Biochemist: The target is a DUF3297 domain-containing protein from Pseudoalteromonas: MTDKTDLPAIPDHLSINPRSKFYNEEILQHDIGVRFKGKERNDVEEYCISEGWIKTAAPKALDRFGQPMLIKSKGEVEVFFR

The starting nanobody is: QVQLVESGGGLVQPGGSLRLSCAASGFTFSKNSMGWYRQAPGKQRELVARFIARYGAVYADSVKGRFTISGDNAKNTVYLQMNSLKPEDTAVYYCNAREREGLTGRGLGSYWGQGTQVTVSS

In silico complex, binder last:
């Protein structure tokens, strides 16, 4: 874990998808927390703070490629380093 | 109690190969939430290879084309095949697993193994 005083700025938009333009491996190496509507979530795969949403994988619904569907939920997003 | 046990390290000549294994117990992890890091003396721990949820594997630039991560969900195990080893690959290699596959999880279910030494020297 890096010293908190050396942490980069939290990006407005972040995705774990390595093919997304919002993928950022420098940020993803750190331990990140996400609160959605005031409650911590542990299932977030993408967020946007300014637009106010998160995306999570539906565990039992599959898209046309056989992967879990992403569900976009609108609401207040807070992101922090742990 | 969750445990991650690395194995397969050792001393190897430059150009050689090693295969690391990481077996998890006490919790069933998907390979999609497991990965490998390394730490050389005097350096910070760095990502070597890991799965990013269902999106596949990501590799450090320094190992691309030489190392391959793989896994077996039925055995709760991930592997790192290391080919064309170089002296700069010398490090302690650590397995990491998370209970969740998303952006978070390091503080609430991120686990590390004890490490296995890899030494590449003539």
């Amino acid at each position: 874990m890096t010293d908190k005083t050396d942490l980069p700025a939290i990006p407005d938009h972040l995705s774990i998808n390595p093919r997304s333009k919002f993928y950022n491996e420098e940020i993803l190496q750190h331990d990140i927390g996400v609160r959605f509507k005031g409650k911590e979530r542990n299932d977030v795969e993408e967020y946007c703070i300014s637009e106010g949403w998160i995306k999570t994988a539906a565990p039992k619904a599959l898209d046309r490629f056989g992967q879990p569907m992403l569900i976009k939920s609108k609401g207040e997003v807070e992101v922090f380093f742990r | 109690q969750v445990q991650l046990v690395e194995s397969g390290g050792g001393l190897v000549q430059p150009g050689g190969s090693l295969r690391l294994s990481c077996a998890a117990s006490g919790f069933t992890f998907s390979k999609n939430s497991m990965g490998w890091y390394r730490q050389a003396p005097g350096k910070q721990r760095e990502l070597v290879a890991r799965f990013i949820a269902r999106y596949g594997a990501v590799y450090a630039d320094s190992v691309k084309g030489r190392f391959t991560i793989s896994g077996d969900n039925a055995k709760n195990t991930v592997y790192l095949q290391m080919n064309s080893l170089k002296p700069e690959d010398t490090a302690v290699y650590y397995c990491n697993a998370r209970e969740r596959e998303g952006l978070t999880g390091r503080g609430l279910g991120s686990y590390w193994g004890q490490g296995t030494q890899v030494t590449v020297s003539s």

Structural biologist: All structures and effects on binding here are computed, not measured.

Biochemist: Numbering each chain sequentially, does the binder replacement G105N, in CDR3, help or hurt?

Structural biologist: The starting design has no reliable pose, so its contacts are unknown. The prediction is neither. Asn105 only grazes target Asp31 and Ile32, apparently too lightly to matter. The parent sequence, our best so far, stays unchanged.

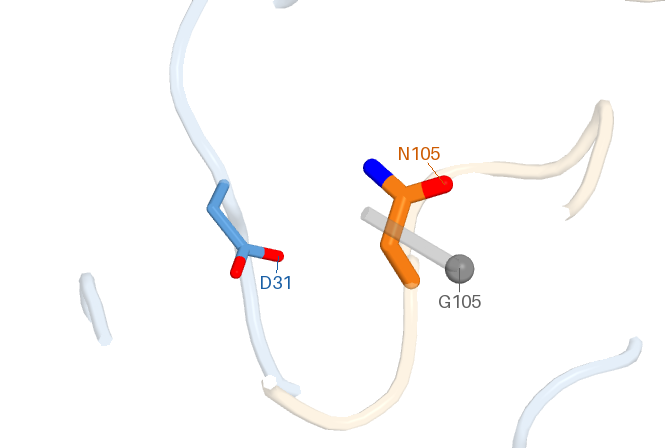
G105N beside target Asp31, with the old residue gray, the new one orange and the target blue. Each close-up shows one of several predicted models, with close polar atoms joined by dashes; the text goes by what most predictions agree on, which may be fewer bonds.

Biochemist: Which way does binding move with G102P, in the same loop?

Structural biologist: In no clear direction, as modelled. Proline restricts a backbone, but the binder still finds no definite placement.

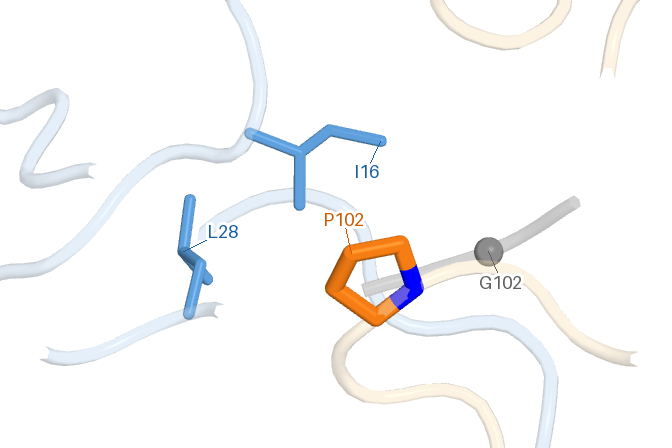
G102P near target Ile16 and Leu28, with the old binder laid onto the new pose.

Biochemist: Give me a call on Y55R/R100F/G102N, spanning CDR2 and CDR3: keep, cut or indifferent?

Structural biologist: Cut; predicted binding worsens. Neither design docks convincingly, so contacts cannot explain why, and no single replacement can be blamed.

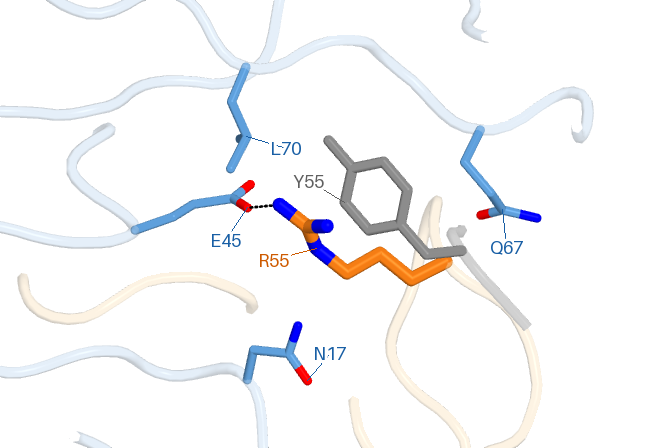
Y55R near target Asn17, Glu45, Gln67 and Leu70, with the old binder laid onto the new pose.

Biochemist: Does L108T, in CDR3, bind more tightly than the parent sequence?

Structural biologist: No, computed binding is essentially unchanged. With the smaller, more polar threonine, the pose remains uncertain.

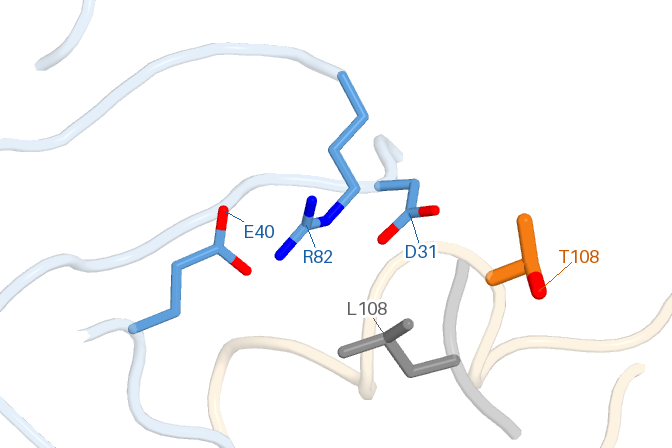
L108T with target Asp31, Glu40 and Arg82.

Biochemist: Does S110D, further along CDR3, help or hurt?

Structural biologist: It is predicted to help, and it enters the parent sequence. A credible pose emerges, with Asp110 just brushing target Gln29. So faint a contact doesn't explain the gain; an effect on loop shape is possible.

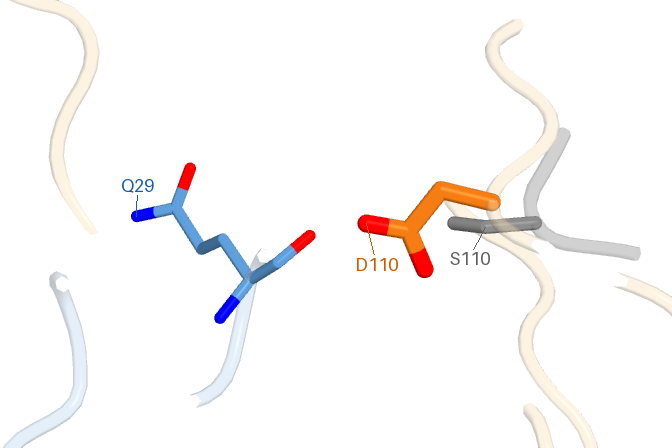
S110D near target Gln29, with the old binder laid onto the new pose.

Biochemist: Binder Gly102 now lightly touches target Ile16, Val44 and Glu45. In which direction does G102E take binding?

Structural biologist: Downward, by prediction, and the pose becomes uncertain again. Glutamate may crowd this spot or be repelled by target Glu45. Glycine stays.

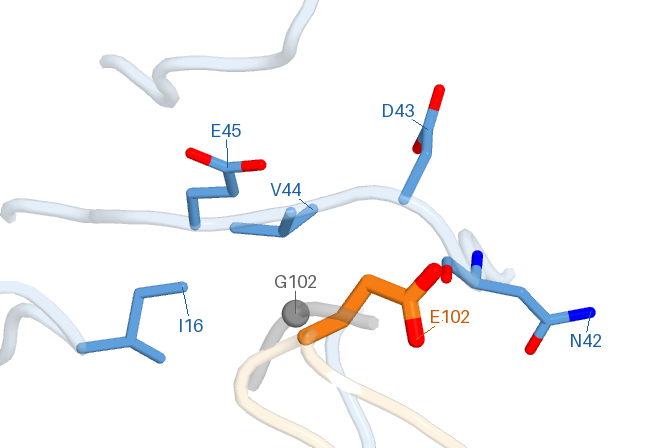
G102E among target Ile16, Asn42, Asp43, Val44 and Glu45.

Biochemist: What is your call on Y55L/R98A/E101D?

Structural biologist: Binder Tyr55 lies against target Ile16, Asn17, Pro18 and Gln67 and hydrogen-bonds to Glu45. In CDR3, Arg98 skims target Leu28 and Gln29, while the binder's Glu101 has no steady partner. Cut; predicted binding falls sharply, and no dependable pose remains. Losing the tyrosine's ring and hydroxyl is a plausible cause, but this step doesn't isolate it.

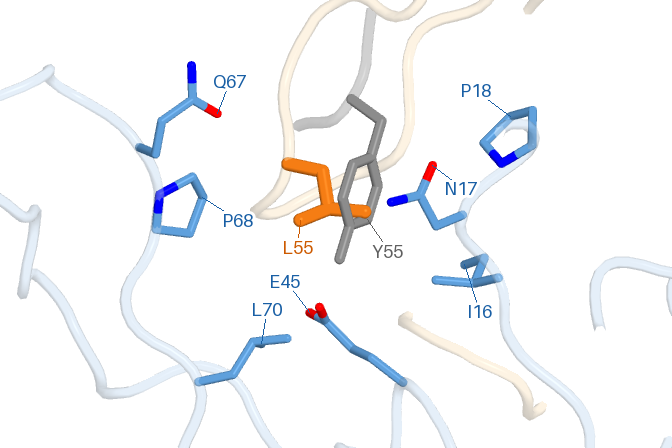
Y55L with target Ile16, Asn17, Pro18, Glu45 and Gln67.

Biochemist: Binder Gly105 makes a backbone hydrogen bond to target Asp31. Does G105Y bind more tightly?

Structural biologist: Yes, far more tightly in the prediction, and it becomes the parent sequence. Tyr105 keeps that bond, rests against target His30 and Asp31, and hydrogen-bonds to the backbone of Gln29. The ring probably covers surface that glycine leaves bare. Nearby, binder Arg100 gains contact with target Ile16, and binder Glu101 with target Asn42 and Asp43, although packing against target Gly33 and Glu46 is lost.

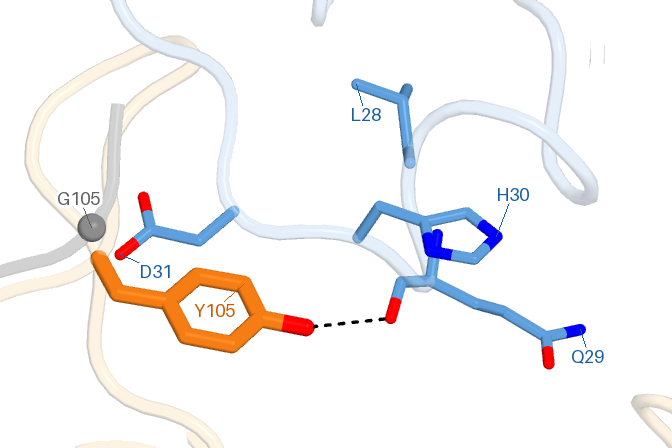
G105Y beside target Leu28, Gln29, His30 and Asp31.

Biochemist: With that ring against target His30 and Asp31, does Y105L help or hurt?

Structural biologist: It hurts modelled binding badly. Leu105 holds on to target Asp31 but loses His30 and Gln29, and binder Leu103 loses its backbone bond to target Ile32. Hydrophobicity alone seems insufficient; a flat ring may fit better and steady the neighbouring loop.

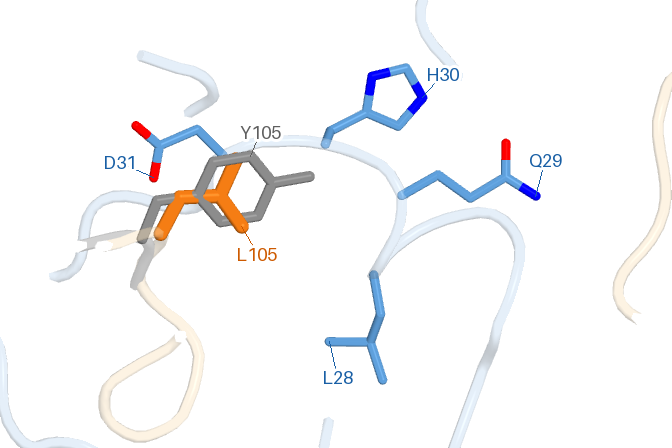
Y105L beside target Leu28, Gln29, His30 and Asp31.

Biochemist: Which way does R100M/L103R/Y105N move binding?

Structural biologist: Binder Arg100 contacts target Ile16 and Leu28, hydrogen-bonding to the latter's backbone. Binder Leu103 nestles among target Leu14, Ile16, Ile32, Val44, Glu45 and Tyr47, pairing its backbone with those of Ile32 and Val44. Binder Tyr105 still covers target His30 and Asp31. Predicted binding goes steeply downward, leaving no trustworthy pose. A charge in that largely hydrophobic pocket is probably costly, though any of these replacements could contribute.

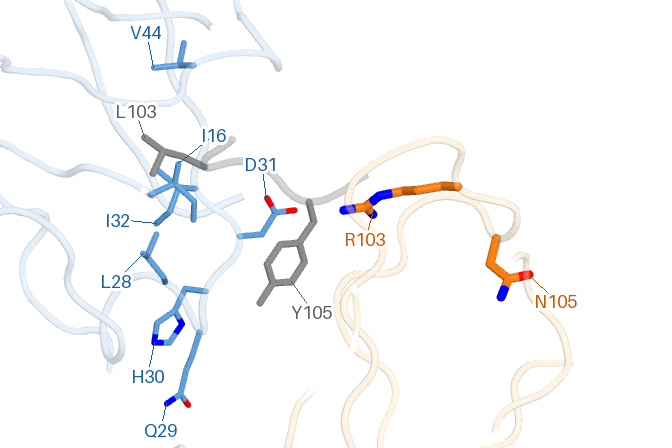
L103R and Y105N near target Ile16, His30, Asp31, Ile32 and Val44, with the variant laid onto the earlier pose.

Biochemist: Keep, cut or indifferent for R54H/V58G/E101Q?

Structural biologist: In CDR2, Arg54 forms a salt bridge with target Glu45 and leans on Pro68. Binder Val58 meets target Pro18, and binder Glu101 meets target Asn42 and Asp43. Cut; computed binding is much weaker. His54 retains only Pro68, Gly58 hardly reaches Pro18, and Gln101 retains only Asn42. CDR3 also loses its hold on target Ile32. New salt bridges from binder Arg50 and Arg98 to target Glu25 apparently cannot compensate.

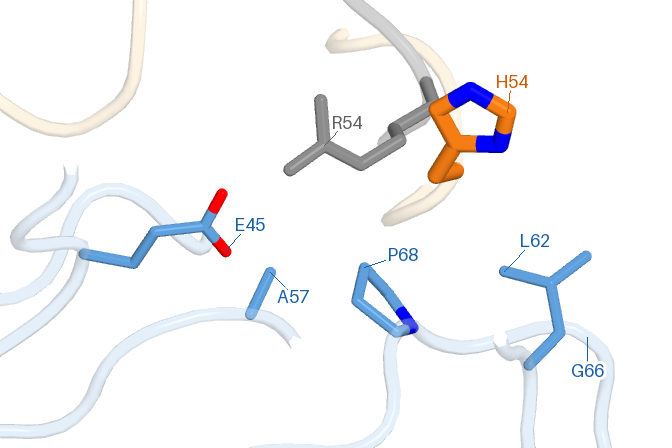
R54H with target Glu45, Ala57, Leu62, Gly66 and Pro68.

Biochemist: Does R54L alone, replacing the arginine that bridges to target Glu45, bind more tightly?

Structural biologist: No; binding is predicted to be weaker. Leu54 still touches target Pro68, but the salt bridge goes, and binder Leu103 again loses target Ile32. Both replacements at 54 are consistent with a need for a long, positive side chain.

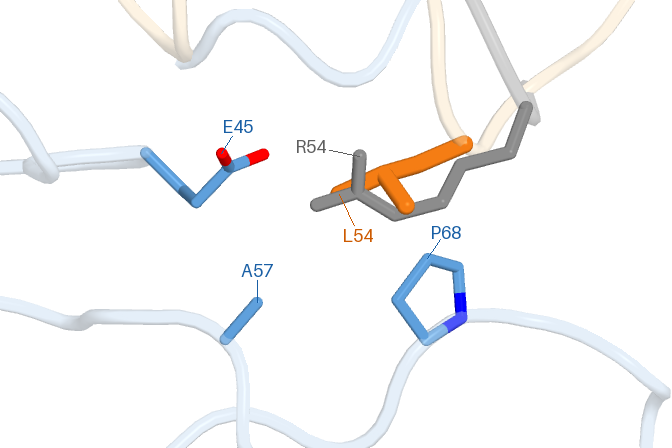
R54L with target Glu45, Ala57 and Pro68.

Biochemist: Does I52V/E101D/Y105F help or hurt?

Structural biologist: Ile52, in CDR2, sits against target Ile16, Pro18 and Tyr23. Binder Glu101 still touches target Asn42 and Asp43, and binder Tyr105 spans target Gln29 to Asp31. The combination helps predicted binding, and all three enter the parent sequence. Val52 keeps the same partners, while Asp101 makes only glancing contacts. Phe105 loses the bond to Gln29 but keeps the ring packing, and its backbone bonds to target Arg82 as well as Asp31. Binder Arg98 gains a salt bridge to target Glu25. The tyrosine hydroxyl looks dispensable, but no single replacement can take the credit.

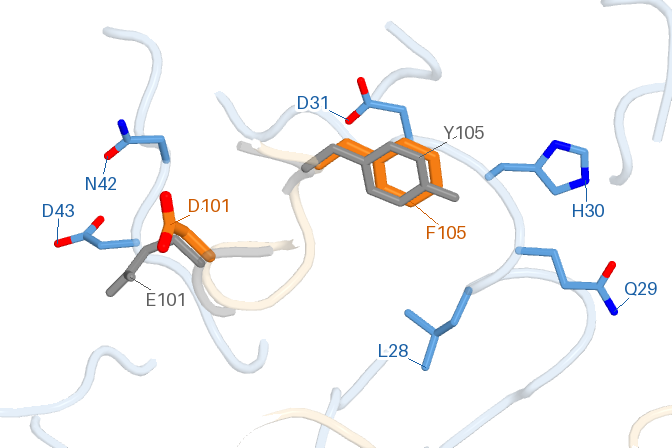
Y105F and E101D with target Gln29, His30, Asp31, Asn42 and Asp43.

Biochemist: What direction does binding take with D101I/L103A/G107N?

Structural biologist: In the binder, Asp101 grazes target Asn42 to Val44, Leu103 fills the hydrophobic pocket, and Gly107 has no stable contact. Computed binding barely moves, so the parent sequence stays. The pose shifts, however. Ala103 touches only target Glu45, Ile101 brushes target Asn42, and Asn107 hydrogen-bonds to target Gln29 and Asp31. Binder Phe105 now reaches target Leu14. These new contacts may offset the missing leucine.

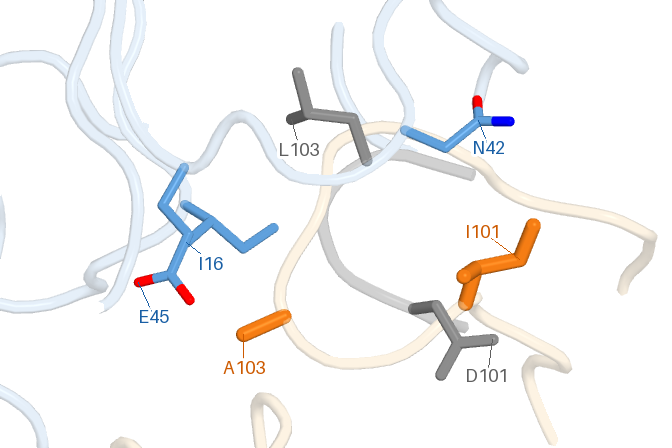
L103A and D101I near target Ile16, Asn42 and Glu45, with the old binder laid onto the new pose.

Biochemist: Binder Thr104 hydrogen-bonds to the backbone of target Ile32 and touches Arg82. Your call on T104S?

Structural biologist: Indifferent; predicted binding is flat, and threonine stays. Ser104 preserves the bond to Ile32, suggesting that the hydroxyl matters more than the methyl. Contacts with target Arg82 and the salt bridge to target Glu25 disappear at little apparent cost.

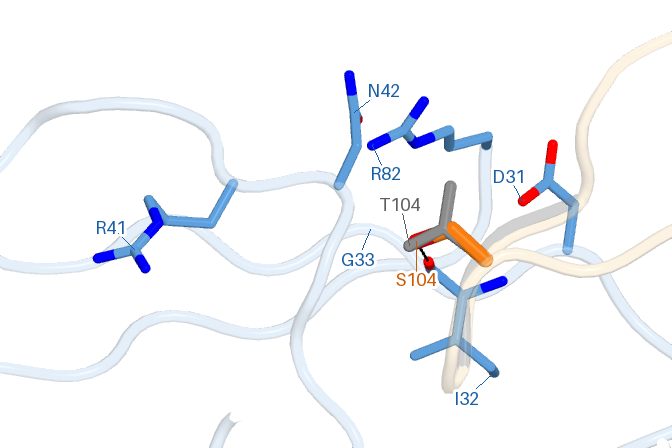
T104S with target Asp31, Ile32, Gly33 and Arg82.

Biochemist: Does L103A by itself, at the pocket around target Ile32 and Val44, bind more tightly than the parent sequence?

Structural biologist: No; modelled binding is far weaker. The pose shifts, and Ala103 merely grazes target Asn42, without the pocket contacts or backbone pairing. Binder Phe105 moves onto target Leu14 and Ile16, while binder Tyr37 and Arg98 lose target Glu25. Leucine appears to anchor the loop, and the accompanying replacements in the previous step probably masked its loss.

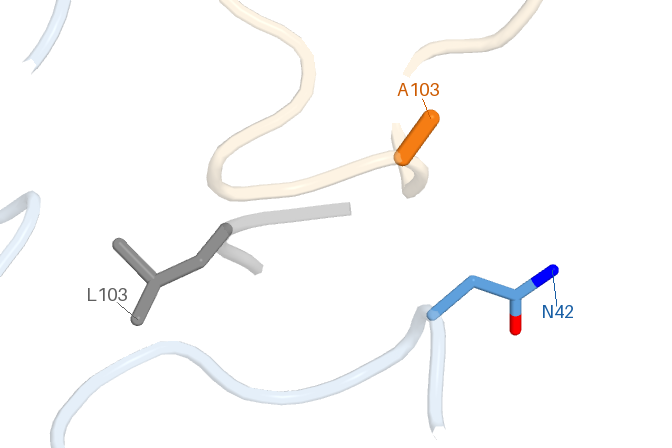
L103A near target Asn42, with the old binder laid onto the new pose.

Biochemist: Binder Val52 contacts target Ile16, Pro18 and Tyr23. Does V52F help or hurt?

Structural biologist: It is expected to hurt greatly. Phe52 keeps Pro18 and Tyr23, but both it and binder Tyr55 lose target Ile16. Since isoleucine and valine both fit, the ring is probably too bulky or awkwardly shaped for this patch.

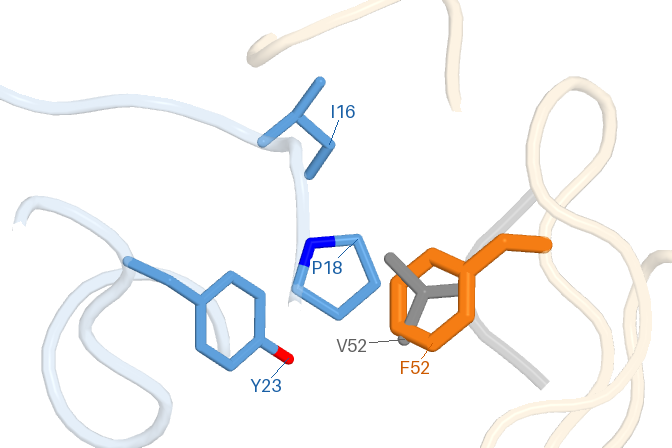
V52F against target Ile16, Pro18 and Tyr23.

Biochemist: Binder Phe105 covers target His30 and Asp31. Which way does F105G send binding?

Structural biologist: Far downward, by prediction. Gly105 scarcely meets Asp31. Binder Arg100 loses its packing against target Ile16 and Leu28, and binder Leu103 slips off target Ile32 toward Ser15 and Glu46. This supports the idea that the ring both supplies contact and positions its neighbours.

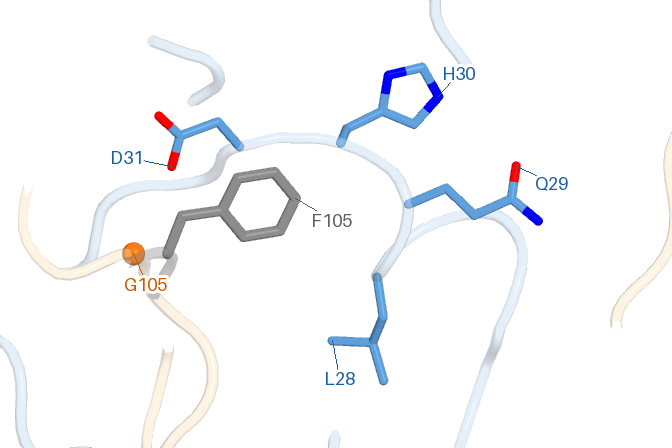
F105G beside target Leu28, Gln29, His30 and Asp31.

Biochemist: Which design comes out best overall?

Structural biologist: The one carrying I52V/E101D/G105F/S110D, which has a confidently modelled interface and is predicted to bind far better than the start: QVQLVESGGGLVQPGGSLRLSCAASGFTFSKNSMGWYRQAPGKQRELVARFVARYGAVYADSVKGRFTISGDNAKNTVYLQMNSLKPEDTAVYYCNARERDGLTFRGLGDYWGQGTQVTVSS

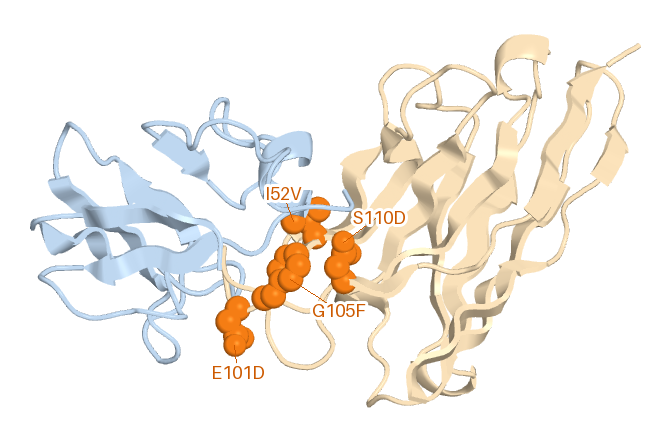
The whole final complex, with the target pale blue, the binder pale orange and side chains that differ from the start as orange spheres.

Biochemist: So what does this target want from a binder?

Structural biologist: The predictions favor a CDR3 with leucine at 103, filling the target's hydrophobic pocket and pairing backbones with its Ile32 and Val44, and an aromatic ring at 105 against its His30 and Asp31. Between them, threonine or serine serves at 104. Aspartate is favored over serine at 110, for unclear reasons.

In CDR2, they favor a modest branched side chain at 52 and arginine at 54, facing target Glu45. Binder Tyr55 and Arg100 flank target Ile16, and framework Tyr37 and Leu47 meet target Glu25, though no step isolates their contributions.

They argue against glycine or leucine in place of the ring at 105, phenylalanine at 52, glutamate at 102, removing the charge at 54, and shrinking Leu103 without compensating contacts.